Mutating an antibody Fv against a plant MI domain

Target, the MI domain of Arabidopsis thaliana MA3 domain-containing translation regulatory factor 3: RFKEDIVTIIHEYFNSDDIPELIRSLEDLGAPEYNPIFLKKLITLALDRKNHEKEMASVLLSSLHIEMFTTEDVADGFVMLLESAEDTALDILDASNELALFLARAVIDDVLAPFNLEEISS

Starting Fv: VH: QVQLVQSGAEVKKPGASVKVSCKAFGYTFTRRVLHWVRQAPGQGLEWVGWIDPDRDKTKYAQKFQGRVTMTRDTSISTAYMELSRLRSDDTAVYYCARFDTTNEYGNFDVWGQGTMVTVSS VL: DIQMTQSPSSVSASVGDRVTIACRASQDISDDLNWYQQRPGKAPQLLIYAASTLESGVPSRFSGSGSGTDFTLTINSLQPEDFATYYCQQDGYLPRTFGGGTKLEIK

The predicted pose of the binder on its target:
Amino acid sequence: RFKEDIVTIIHEYFNSDDIPELIRSLEDLGAPEYNPIFLKKLITLALDRKNHEKEMASVLLSSLHIEMFTTEDVADGFVMLLESAEDTALDILDASNELALFLARAVIDDVLAPFNLEEISS
Amino acid sequence: QVQLVQSGAEVKKPGASVKVSCKAFGYTFTRRVLHWVRQAPGQGLEWVGWIDPDRDKTKYAQKFQGRVTMTRDTSISTAYMELSRLRSDDTAVYYCARFDTTNEYGNFDVWGQGTMVTVSS
Amino acid sequence: DIQMTQSPSSVSASVGDRVTIACRASQDISDDLNWYQQRPGKAPQLLIYAASTLESGVPSRFSGSGSGTDFTLTINSLQPEDFATYYCQQDGYLPRTFGGGTKLEIK
């Protein structure tokens, strides 16, 4: 299943720090309509990890934006993340703070434009 | 409202080519991948391929590789499918369909009305 | 490629009947299963996604169930507009594949 393949690819990346291999694995899947879901899954899995893996996730996202993801893919992925967080925000308070840090980092890294934040927060 | 409007029915002879258009309304054309699916009379649905209008990338089913070309014109929000060297077994209704993942599951949420292509000698 | 097998291939039923249509995947696809309705002469329309979630505007007499390899579509109290062909489609593996269809005819 490609959704299980995405999870496997992310876990292997957290273990290997091998961005070129991850990019090749995603290209082999050949499903660009799922790029926003990949972003959502990447950040979701990073939330359960330590600061090192969270940093690896942000670095990966920047590399993906250069190589494969459009700004729209990234914006759509964060919308999915925030919609999920609103549904569970009462149960996981620090997750909202961590998501805000990922968003801020994405803007700093020029992965998102400021107008995308307006769309996401609305 | 979101809508895909396709070009009209076509009658072709074997060996000819056909180009079907699919114009998108009610959403940002470049934000979704478009698929082409065909249905022979009395038969099921057969996937032909997809085009990513933003990246101008395509993927075709192996059966159609070398005979199908998918293009788009983003200025008029229109996708095209051209099928060459037509055979009688290419007689089918050709649909364009939008693929959506907003709900985090993939599905064909909007379909064009279909274009009947008849290939007969 | 994942083979999707629908049964029966056709069924005759009366208005008001309850009908169940089966779909089986050749491999575990979890809940990545869509159902489409195609009325005669019309394009398919999305009915159910995620095996059991109704698309907006779909009447509650439609329901979907299943996970893994075995899925069902159930129509409670058939209406005249429900006489159509129904297709399952898997989105767990690439390429995406459709079932052969089940034609629901008026008795």

All structures and binding effects described here were computed, not measured. Numbering is sequential along each chain and follows no antibody scheme. Binder residues are marked heavy or light, and all others belong to the target.

The site was mostly helical. Target Glu33 was surrounded by heavy Val33, His35, Phe99 and Thr101 and by light Arg96, while target Tyr34 hydrogen-bonded to light Asp91. Heavy Arg31 and Arg55 met an acidic stretch of the target formed by Glu72, Asp73 and Asp76. Heavy Glu104 paired with target Lys40, and the light chain held the target's first residues, Arg1, Phe2 and Lys3. Each mutant was built on and compared with the baseline, the best design up to that point.

Mutant 1. Heavy E104D with light G92A, Y93S and R96Y was evaluated for binding, and the prediction was neutral. In CDR-H3, the shorter heavy Asp104 kept the salt bridge to Lys40. In CDR-L3, light Ala92 packed against Arg1 as light Ser93 let go of it, and light Tyr96 replaced the salt bridge to Glu33 with a hydrogen bond and packing against Phe2 and Glu33. These exchanges may have cancelled out. The baseline stayed.

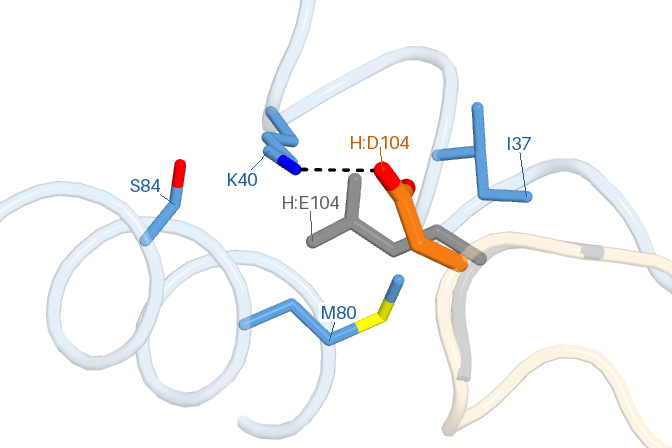
Heavy E104D, with the old side chain in gray, the new one in orange, and target Ile37, Lys40, Met80 and Ser84 in blue. These views use one predicted model apiece and draw its polar contacts as dashes; the discussion ignores those that don't recur across predictions.

Mutant 2. The variant with heavy D52S and T58A and light D91A and L94I was predicted to bind about as well as the baseline. Neither new CDR-H2 residue made steady contact. Light Ala91 lost the hydrogen bond to Tyr34, while light Ile94 settled against Ala31, which the leucine had only grazed. The bond to Tyr34 thus seemed dispensable, or at least easy to offset. Nothing was carried forward.

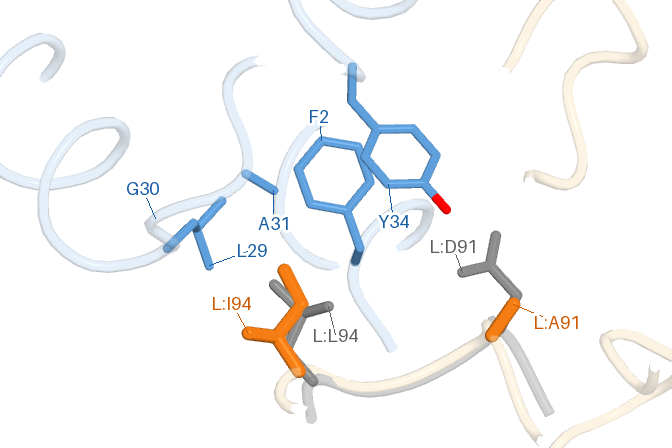
Light L94I and D91A with target Phe2, Leu29, Gly30, Ala31 and Tyr34.

Mutant 3. The binder carrying heavy R31F, H35Y and F99L and light R96H fell far short of the baseline in predicted binding. It could not be placed reliably on the target, so its contacts were unknown. Previously, heavy Arg31 had paired with Asp76, and the other three residues had given Glu33 a hydrogen bond, aromatic packing and a salt bridge. Disturbing so much around one carboxylate was a plausible cause, though no mutation was isolated.

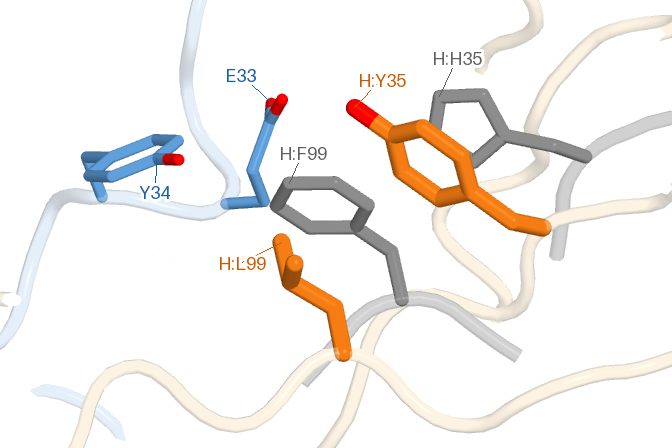
Heavy F99L and H35Y with target Glu33 and Tyr34.

Mutant 4. Versus the baseline, the light D91I and G92W variant was predicted to be an equally good binder. Light Ile91 could not keep the side-chain hydrogen bond to Tyr34. Light Trp92 lost the glycine's backbone bond to Phe2 but lay against Arg1 and Glu4. New packing perhaps made up for the polar contacts, and this part of CDR-L3 appeared to have room for bulk. The baseline stayed.

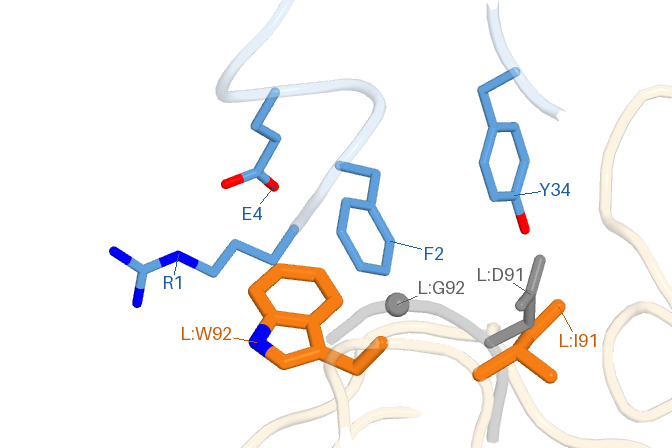
Light G92W and D91I with target Arg1, Phe2, Glu4 and Tyr34.

Mutant 5. For heavy T101V and E104D with light D91A and Y93R, binding was expected to be far weaker than the baseline's. No dependable pose emerged. Heavy Thr101 had bonded to the backbone of Glu33, and valine has its shape without its hydroxyl. Light Asp91 had bonded to Tyr34, and light Tyr93 had rested on Arg1. Heavy E104D and light D91A had each appeared in a neutral mutant, which pointed to the other two mutations or to the combination.

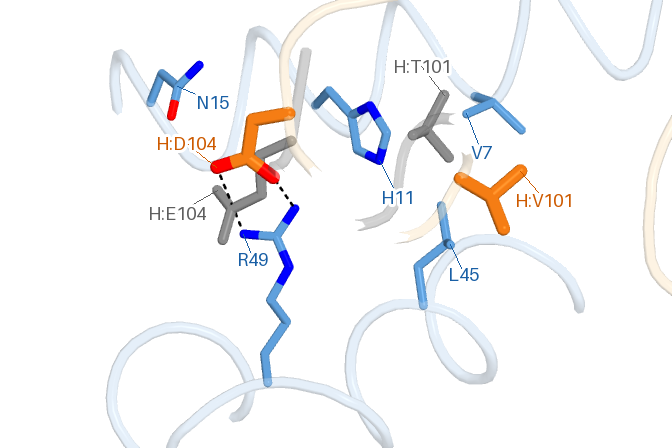
Heavy E104D and T101V, with the old binder laid onto the new pose, beside target Val7, His11, Asn15, Leu45 and Arg49.

Mutant 6. Heavy T101I with E104D was evaluated, and the predicted effect on binding was unfavorable. Heavy Ile101 still touched Tyr34 and Ile37 but lost both the hydrogen bond and the packing with Glu33. Heavy Asp104 held Lys40 but no longer reached Met80. CDR-H3 had loosened in two places, and either could have mattered. The pair was set aside.

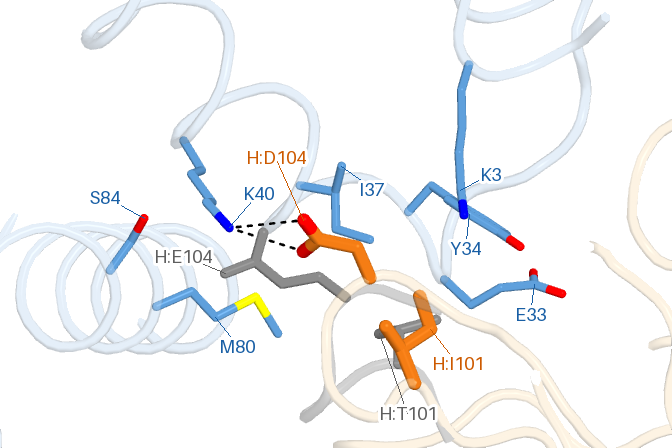
Heavy E104D and T101I with target Lys3, Glu33, Tyr34, Ile37, Lys40 and Met80.

Mutant 7. The heavy R32Y and light G92A variant was predicted to bind about as well as the baseline. Heavy position 32, in CDR-H1, made no steady contact with either side chain. Light Ala92 kept the backbone bond to Phe2 and added packing against Arg1, so its methyl group fitted, though without evident benefit. Neither mutation was adopted here.

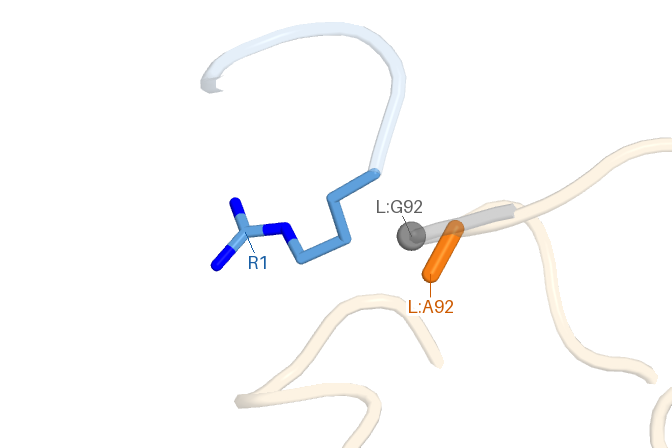
Light G92A with target Arg1.

Mutant 8. The binder carrying heavy T28R, R55K and E104D and light Y93R greatly underperformed the baseline in computed binding. Its pose was too uncertain to interpret. Heavy Thr28 had made no steady contact, but heavy Arg55 had engaged both Asp73 and the backbone of Met68, which lysine might do less well than a branched guanidinium group. Light Y93R also put a positive charge where tyrosine had met Arg1. Both explanations remained conjecture.

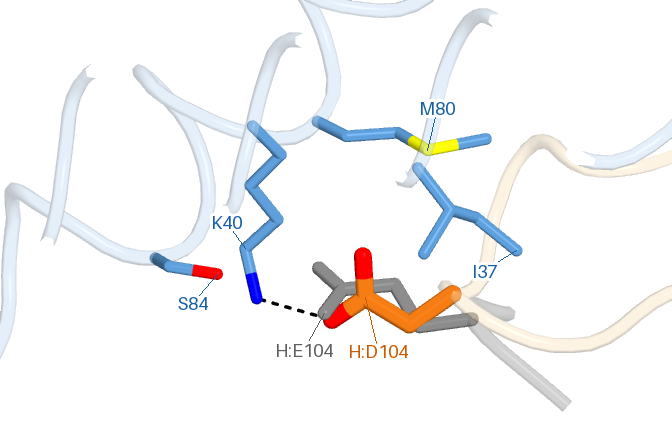
Heavy E104D with target Ile37, Lys40, Met80 and Ser84.

Mutant 9. Versus the baseline, the heavy D52Y and light D91N variant was predicted to be the stronger binder. In CDR-H2, heavy Asp52 had only brushed Pro32. The tyrosine packed against that proline and hydrogen-bonded to Asp73, which lost its salt bridge to heavy Arg55. Nearby, heavy Val33, Trp50 and Asp54 gained packing. Light Asn91 simply kept the bond to Tyr34, so the likelier source of the gain was the longer, uncharged ring facing an acidic surface. Both mutations entered the baseline.

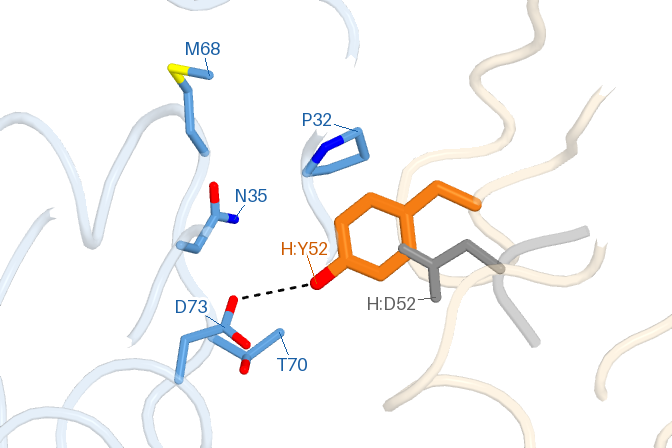
Heavy D52Y with target Pro32, Asn35, Met68, Thr70 and Asp73.

Mutant 10. For heavy R31H, W50Q and Y52L with light L94I, binding was expected to be weaker than the new baseline's. Heavy His31 reduced the salt bridge with Asp76 to a hydrogen bond. Heavy Gln50 kept the bond to the Gly30 backbone but lost the tryptophan's packing against Gly30 and Pro32. Heavy Leu52 touched Pro32 but had no hydroxyl for Asp73, and light Ile94 met Ala31 as before. The heavy-chain losses probably accounted for the decline.

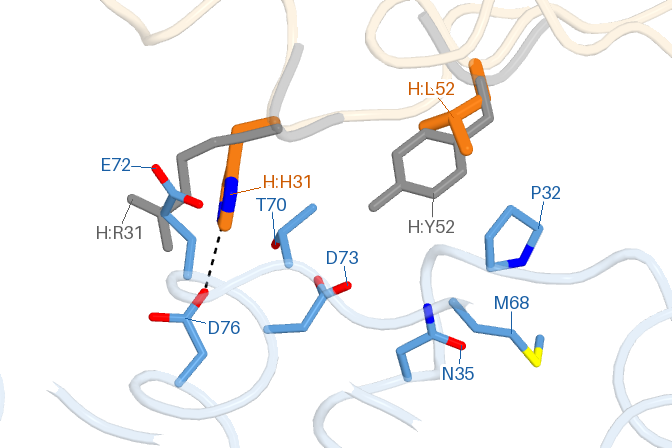
Heavy R31H and Y52L with target Pro32, Thr70, Glu72, Asp73 and Asp76.

Mutant 11. Heavy E104Q with light D32E was evaluated for binding, and the computed call was unfavorable. Heavy Gln104 still touched Met80 but offered Lys40 only a neutral hydrogen bond. In CDR-L1, light Glu32 paired with Lys3 alone, whereas the aspartate had also engaged Arg1. Poorer charge pairing was a reasonable explanation, although heavy His35 and Tyr52 also lost their hydrogen bonds. The baseline stayed.

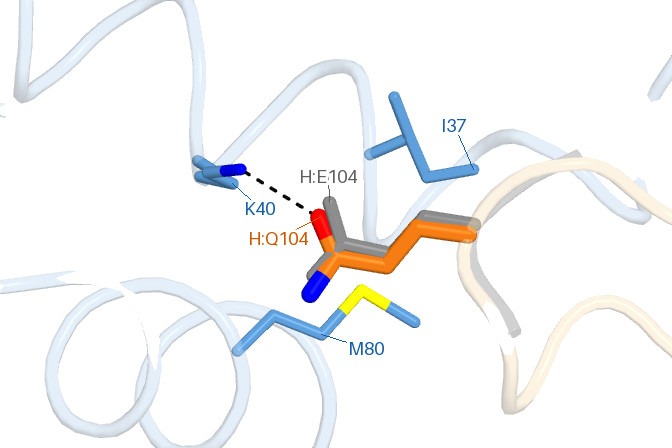
Heavy E104Q with target Ile37, Lys40 and Met80.

Mutant 12. The light N91D and Y93R variant was predicted to bind about as well as the baseline. Light Asp91 kept the bond to Tyr34, and light Arg93 made only glancing contact with Arg1, where the tyrosine had packed. Restoring the aspartate at no clear cost supported heavy Tyr52 as the main contributor in mutant 9. Light Y93R alone also now looked insufficient to explain mutants 5 and 8. Neither mutation was kept.

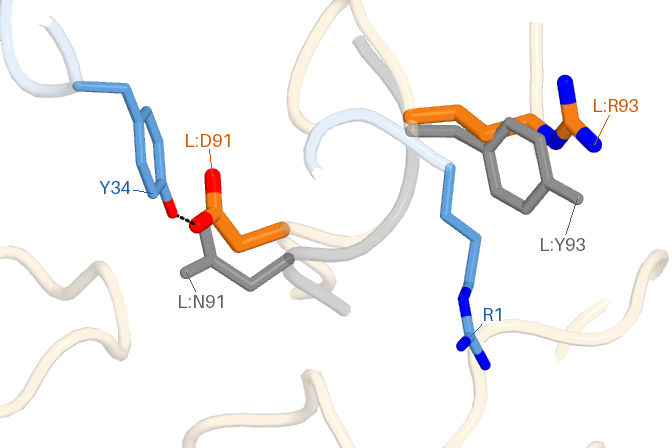
Light N91D and Y93R with target Arg1 and Tyr34.

Mutant 13. The binder carrying heavy H35R, D54L and T101S and light R96Y trailed far behind the baseline in predicted binding. No trustworthy placement was found. Heavy Asp54 had packed against Thr70, and the other three positions had all made polar contacts with Glu33. As in mutant 3, several partners of that glutamate had changed together. Arginine at heavy 35 had a complementary charge but may have been too long for the space.

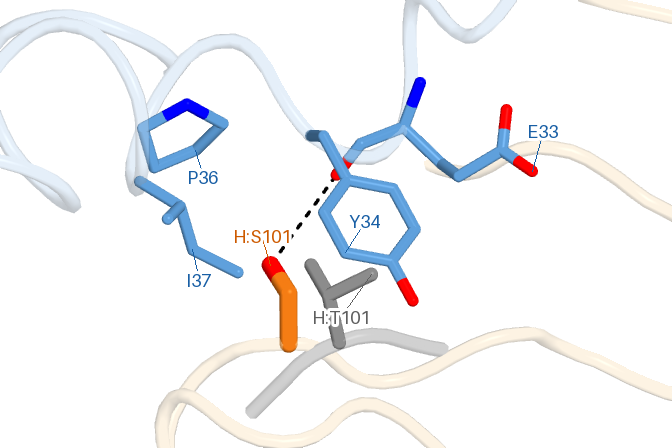
Heavy T101S with target Glu33, Tyr34, Pro36 and Ile37.

Mutant 14. Versus the baseline, the heavy E104Y and light Y93Q variant was modelled as the weaker binder. Heavy Tyr104 lay against Lys3, Ile37 and Lys41 and hydrogen-bonded to Lys41, but gave up the Lys40 salt bridge and its own backbone's bond to Lys3. Light Gln93 scarcely reached Arg1. Together with mutant 11, this suggested that extra packing did not replace a negative charge at heavy 104.

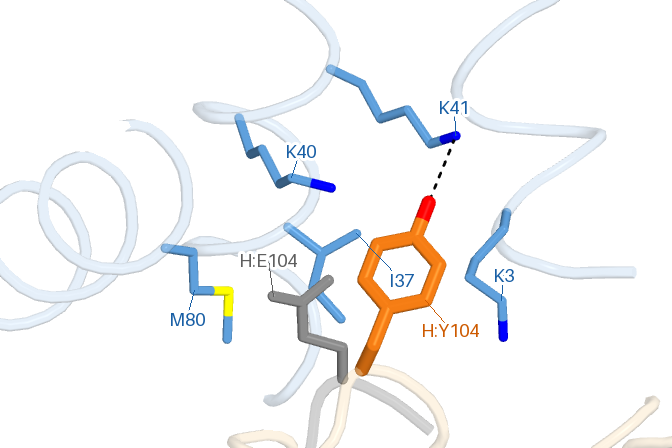
Heavy E104Y with target Lys3, Ile37, Lys40, Lys41 and Met80.

Mutant 15. For heavy N103G and E104D with light N91D and G92A, binding was expected to be on par with the baseline's. Heavy Asp104 lost Met80 but retained Lys3 and Lys40, consistent with charge mattering more than length. Heavy Gly103 only skimmed Ile37 and Met80. Light Asp91 held Tyr34, and light Ala92 added contact with Arg1. Heavy Thr101 lost its bond to Glu33 without a net penalty. The baseline stayed.

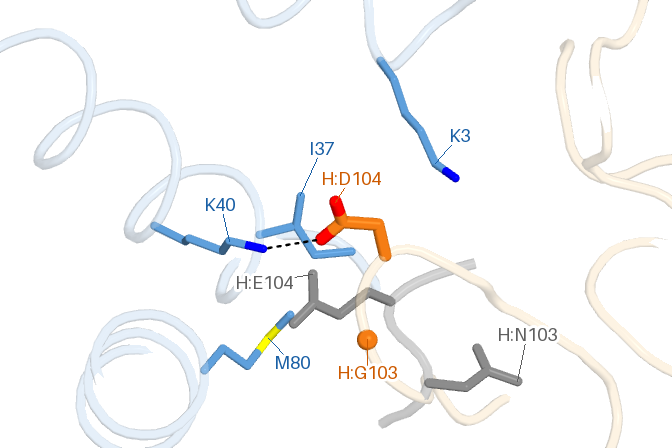
Heavy E104D and N103G with target Lys3, Ile37, Lys40 and Met80.

Mutant 16. Heavy H35Y, W50Y and T102F with light N91V were evaluated together, and the binding prediction was unfavorable. Heavy Phe102 found new packing against Val79, Met80 and Glu83, and light Val91 bonded to Tyr34 through its own backbone. However, heavy Tyr35 lost the histidine's bond to Glu33, heavy Tyr50 largely withdrew from Gly30 and Pro32, and heavy Tyr52 traded Asp73 for Gly30 and Glu33. These disruptions apparently outweighed the added surface.

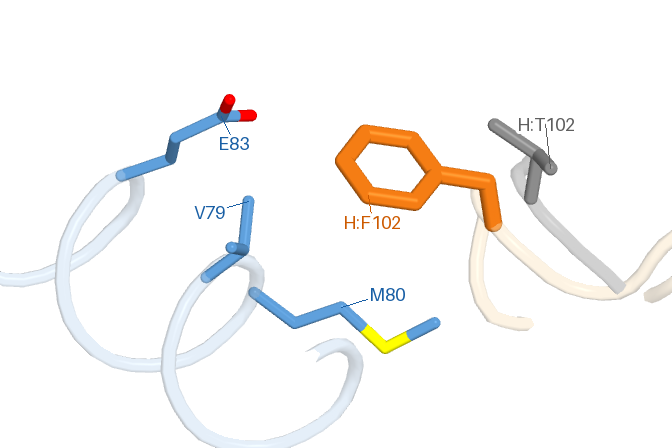
Heavy T102F with target Val79, Met80 and Glu83.

Mutant 17. The variant with heavy D56G and E104D and light G92A and Y93S was predicted to bind more avidly than the baseline. Heavy Asp104 left Met80 but formed salt bridges with both Lys3 and Lys40. Light Ala92 lost the backbone bond to Phe2 and took over packing against Arg1 from light position 93. Those three mutations had been part of the neutral mutant 1, so the background or heavy D56G probably mattered. Heavy position 56 made no steady contact before or after, leaving its role unexplained. All four entered the baseline.

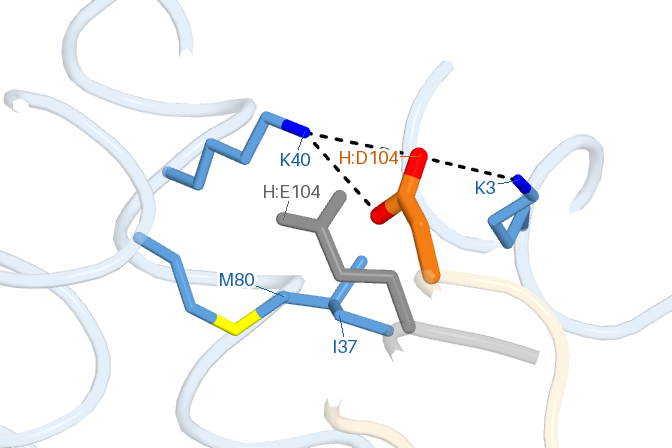
Heavy E104D with target Lys3, Ile37, Lys40 and Met80.

Mutant 18. The binder carrying heavy F29L, T101I, T102V and N103G slightly outperformed the baseline in predicted binding. Heavy Ile101 lost the threonine's hydrogen bond but, unlike in mutant 6, stayed packed against Glu33 as well as Tyr34 and Ile37. Heavy Leu29 and Val102 made no steady contact, and heavy Gly103 only grazed Ile37 and Met80. Light Ala92 regained the backbone bond to Phe2, while heavy Asp104 lost its salt bridge to Lys3. The contacts did not clearly explain the small gain. All four were kept.

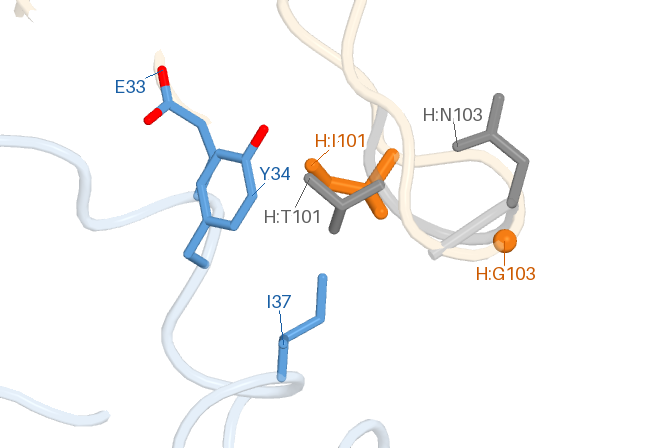
Heavy T101I and N103G with target Glu33, Tyr34 and Ile37.

Mutant 18 was the best design overall: VH: QVQLVQSGAEVKKPGASVKVSCKAFGYTLTRRVLHWVRQAPGQGLEWVGWIYPDRGKTKYAQKFQGRVTMTRDTSISTAYMELSRLRSDDTAVYYCARFDIVGDYGNFDVWGQGTMVTVSS VL: DIQMTQSPSSVSASVGDRVTIACRASQDISDDLNWYQQRPGKAPQLLIYAASTLESGVPSRFSGSGSGTDFTLTINSLQPEDFATYYCQQNASLPRTFGGGTKLEIK

It carried heavy F29L, D52Y, D56G, T101I, T102V, N103G and E104D and light D91N, G92A and Y93S. It was predicted to bind far better than the starting Fv, with moderate confidence in the modelled interface.

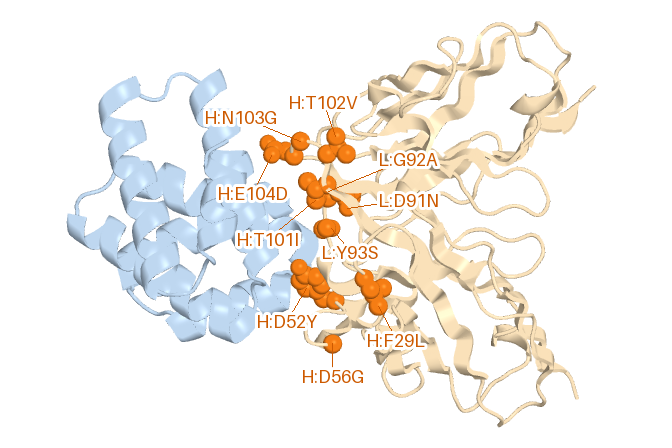
The whole final complex, with the target in pale blue, the binder in pale orange and the side chains that differ from the start as orange spheres.

The predictions favored a binder that surrounds target Glu33 with a hydrogen-bonding histidine at heavy 35, an aromatic ring at heavy 99 and arginine at light 96. Over Gly30 and Pro32 they favored tryptophan at heavy 50 and tyrosine at heavy 52, whose hydroxyl could reach Asp73. Charges were best matched locally, with heavy Arg31 facing Asp76, light Asp32 facing Lys3, and an acid of either length at heavy 104 facing Lys40. Heavy Arg55 supplied hydrogen bonds to the target backbone between His65 and Phe69. Heavy 101 could be threonine or, in a suitable background, isoleucine, packed against Tyr34 and its neighbors. Light positions 91 to 94 tolerated considerable variety.

The predictions disfavored changing several partners of Glu33 at once, shrinking heavy Trp50 and removing the charge at heavy 104, even when new packing appeared in exchange. Because every mutant combined mutations, each of these preferences remained an inference.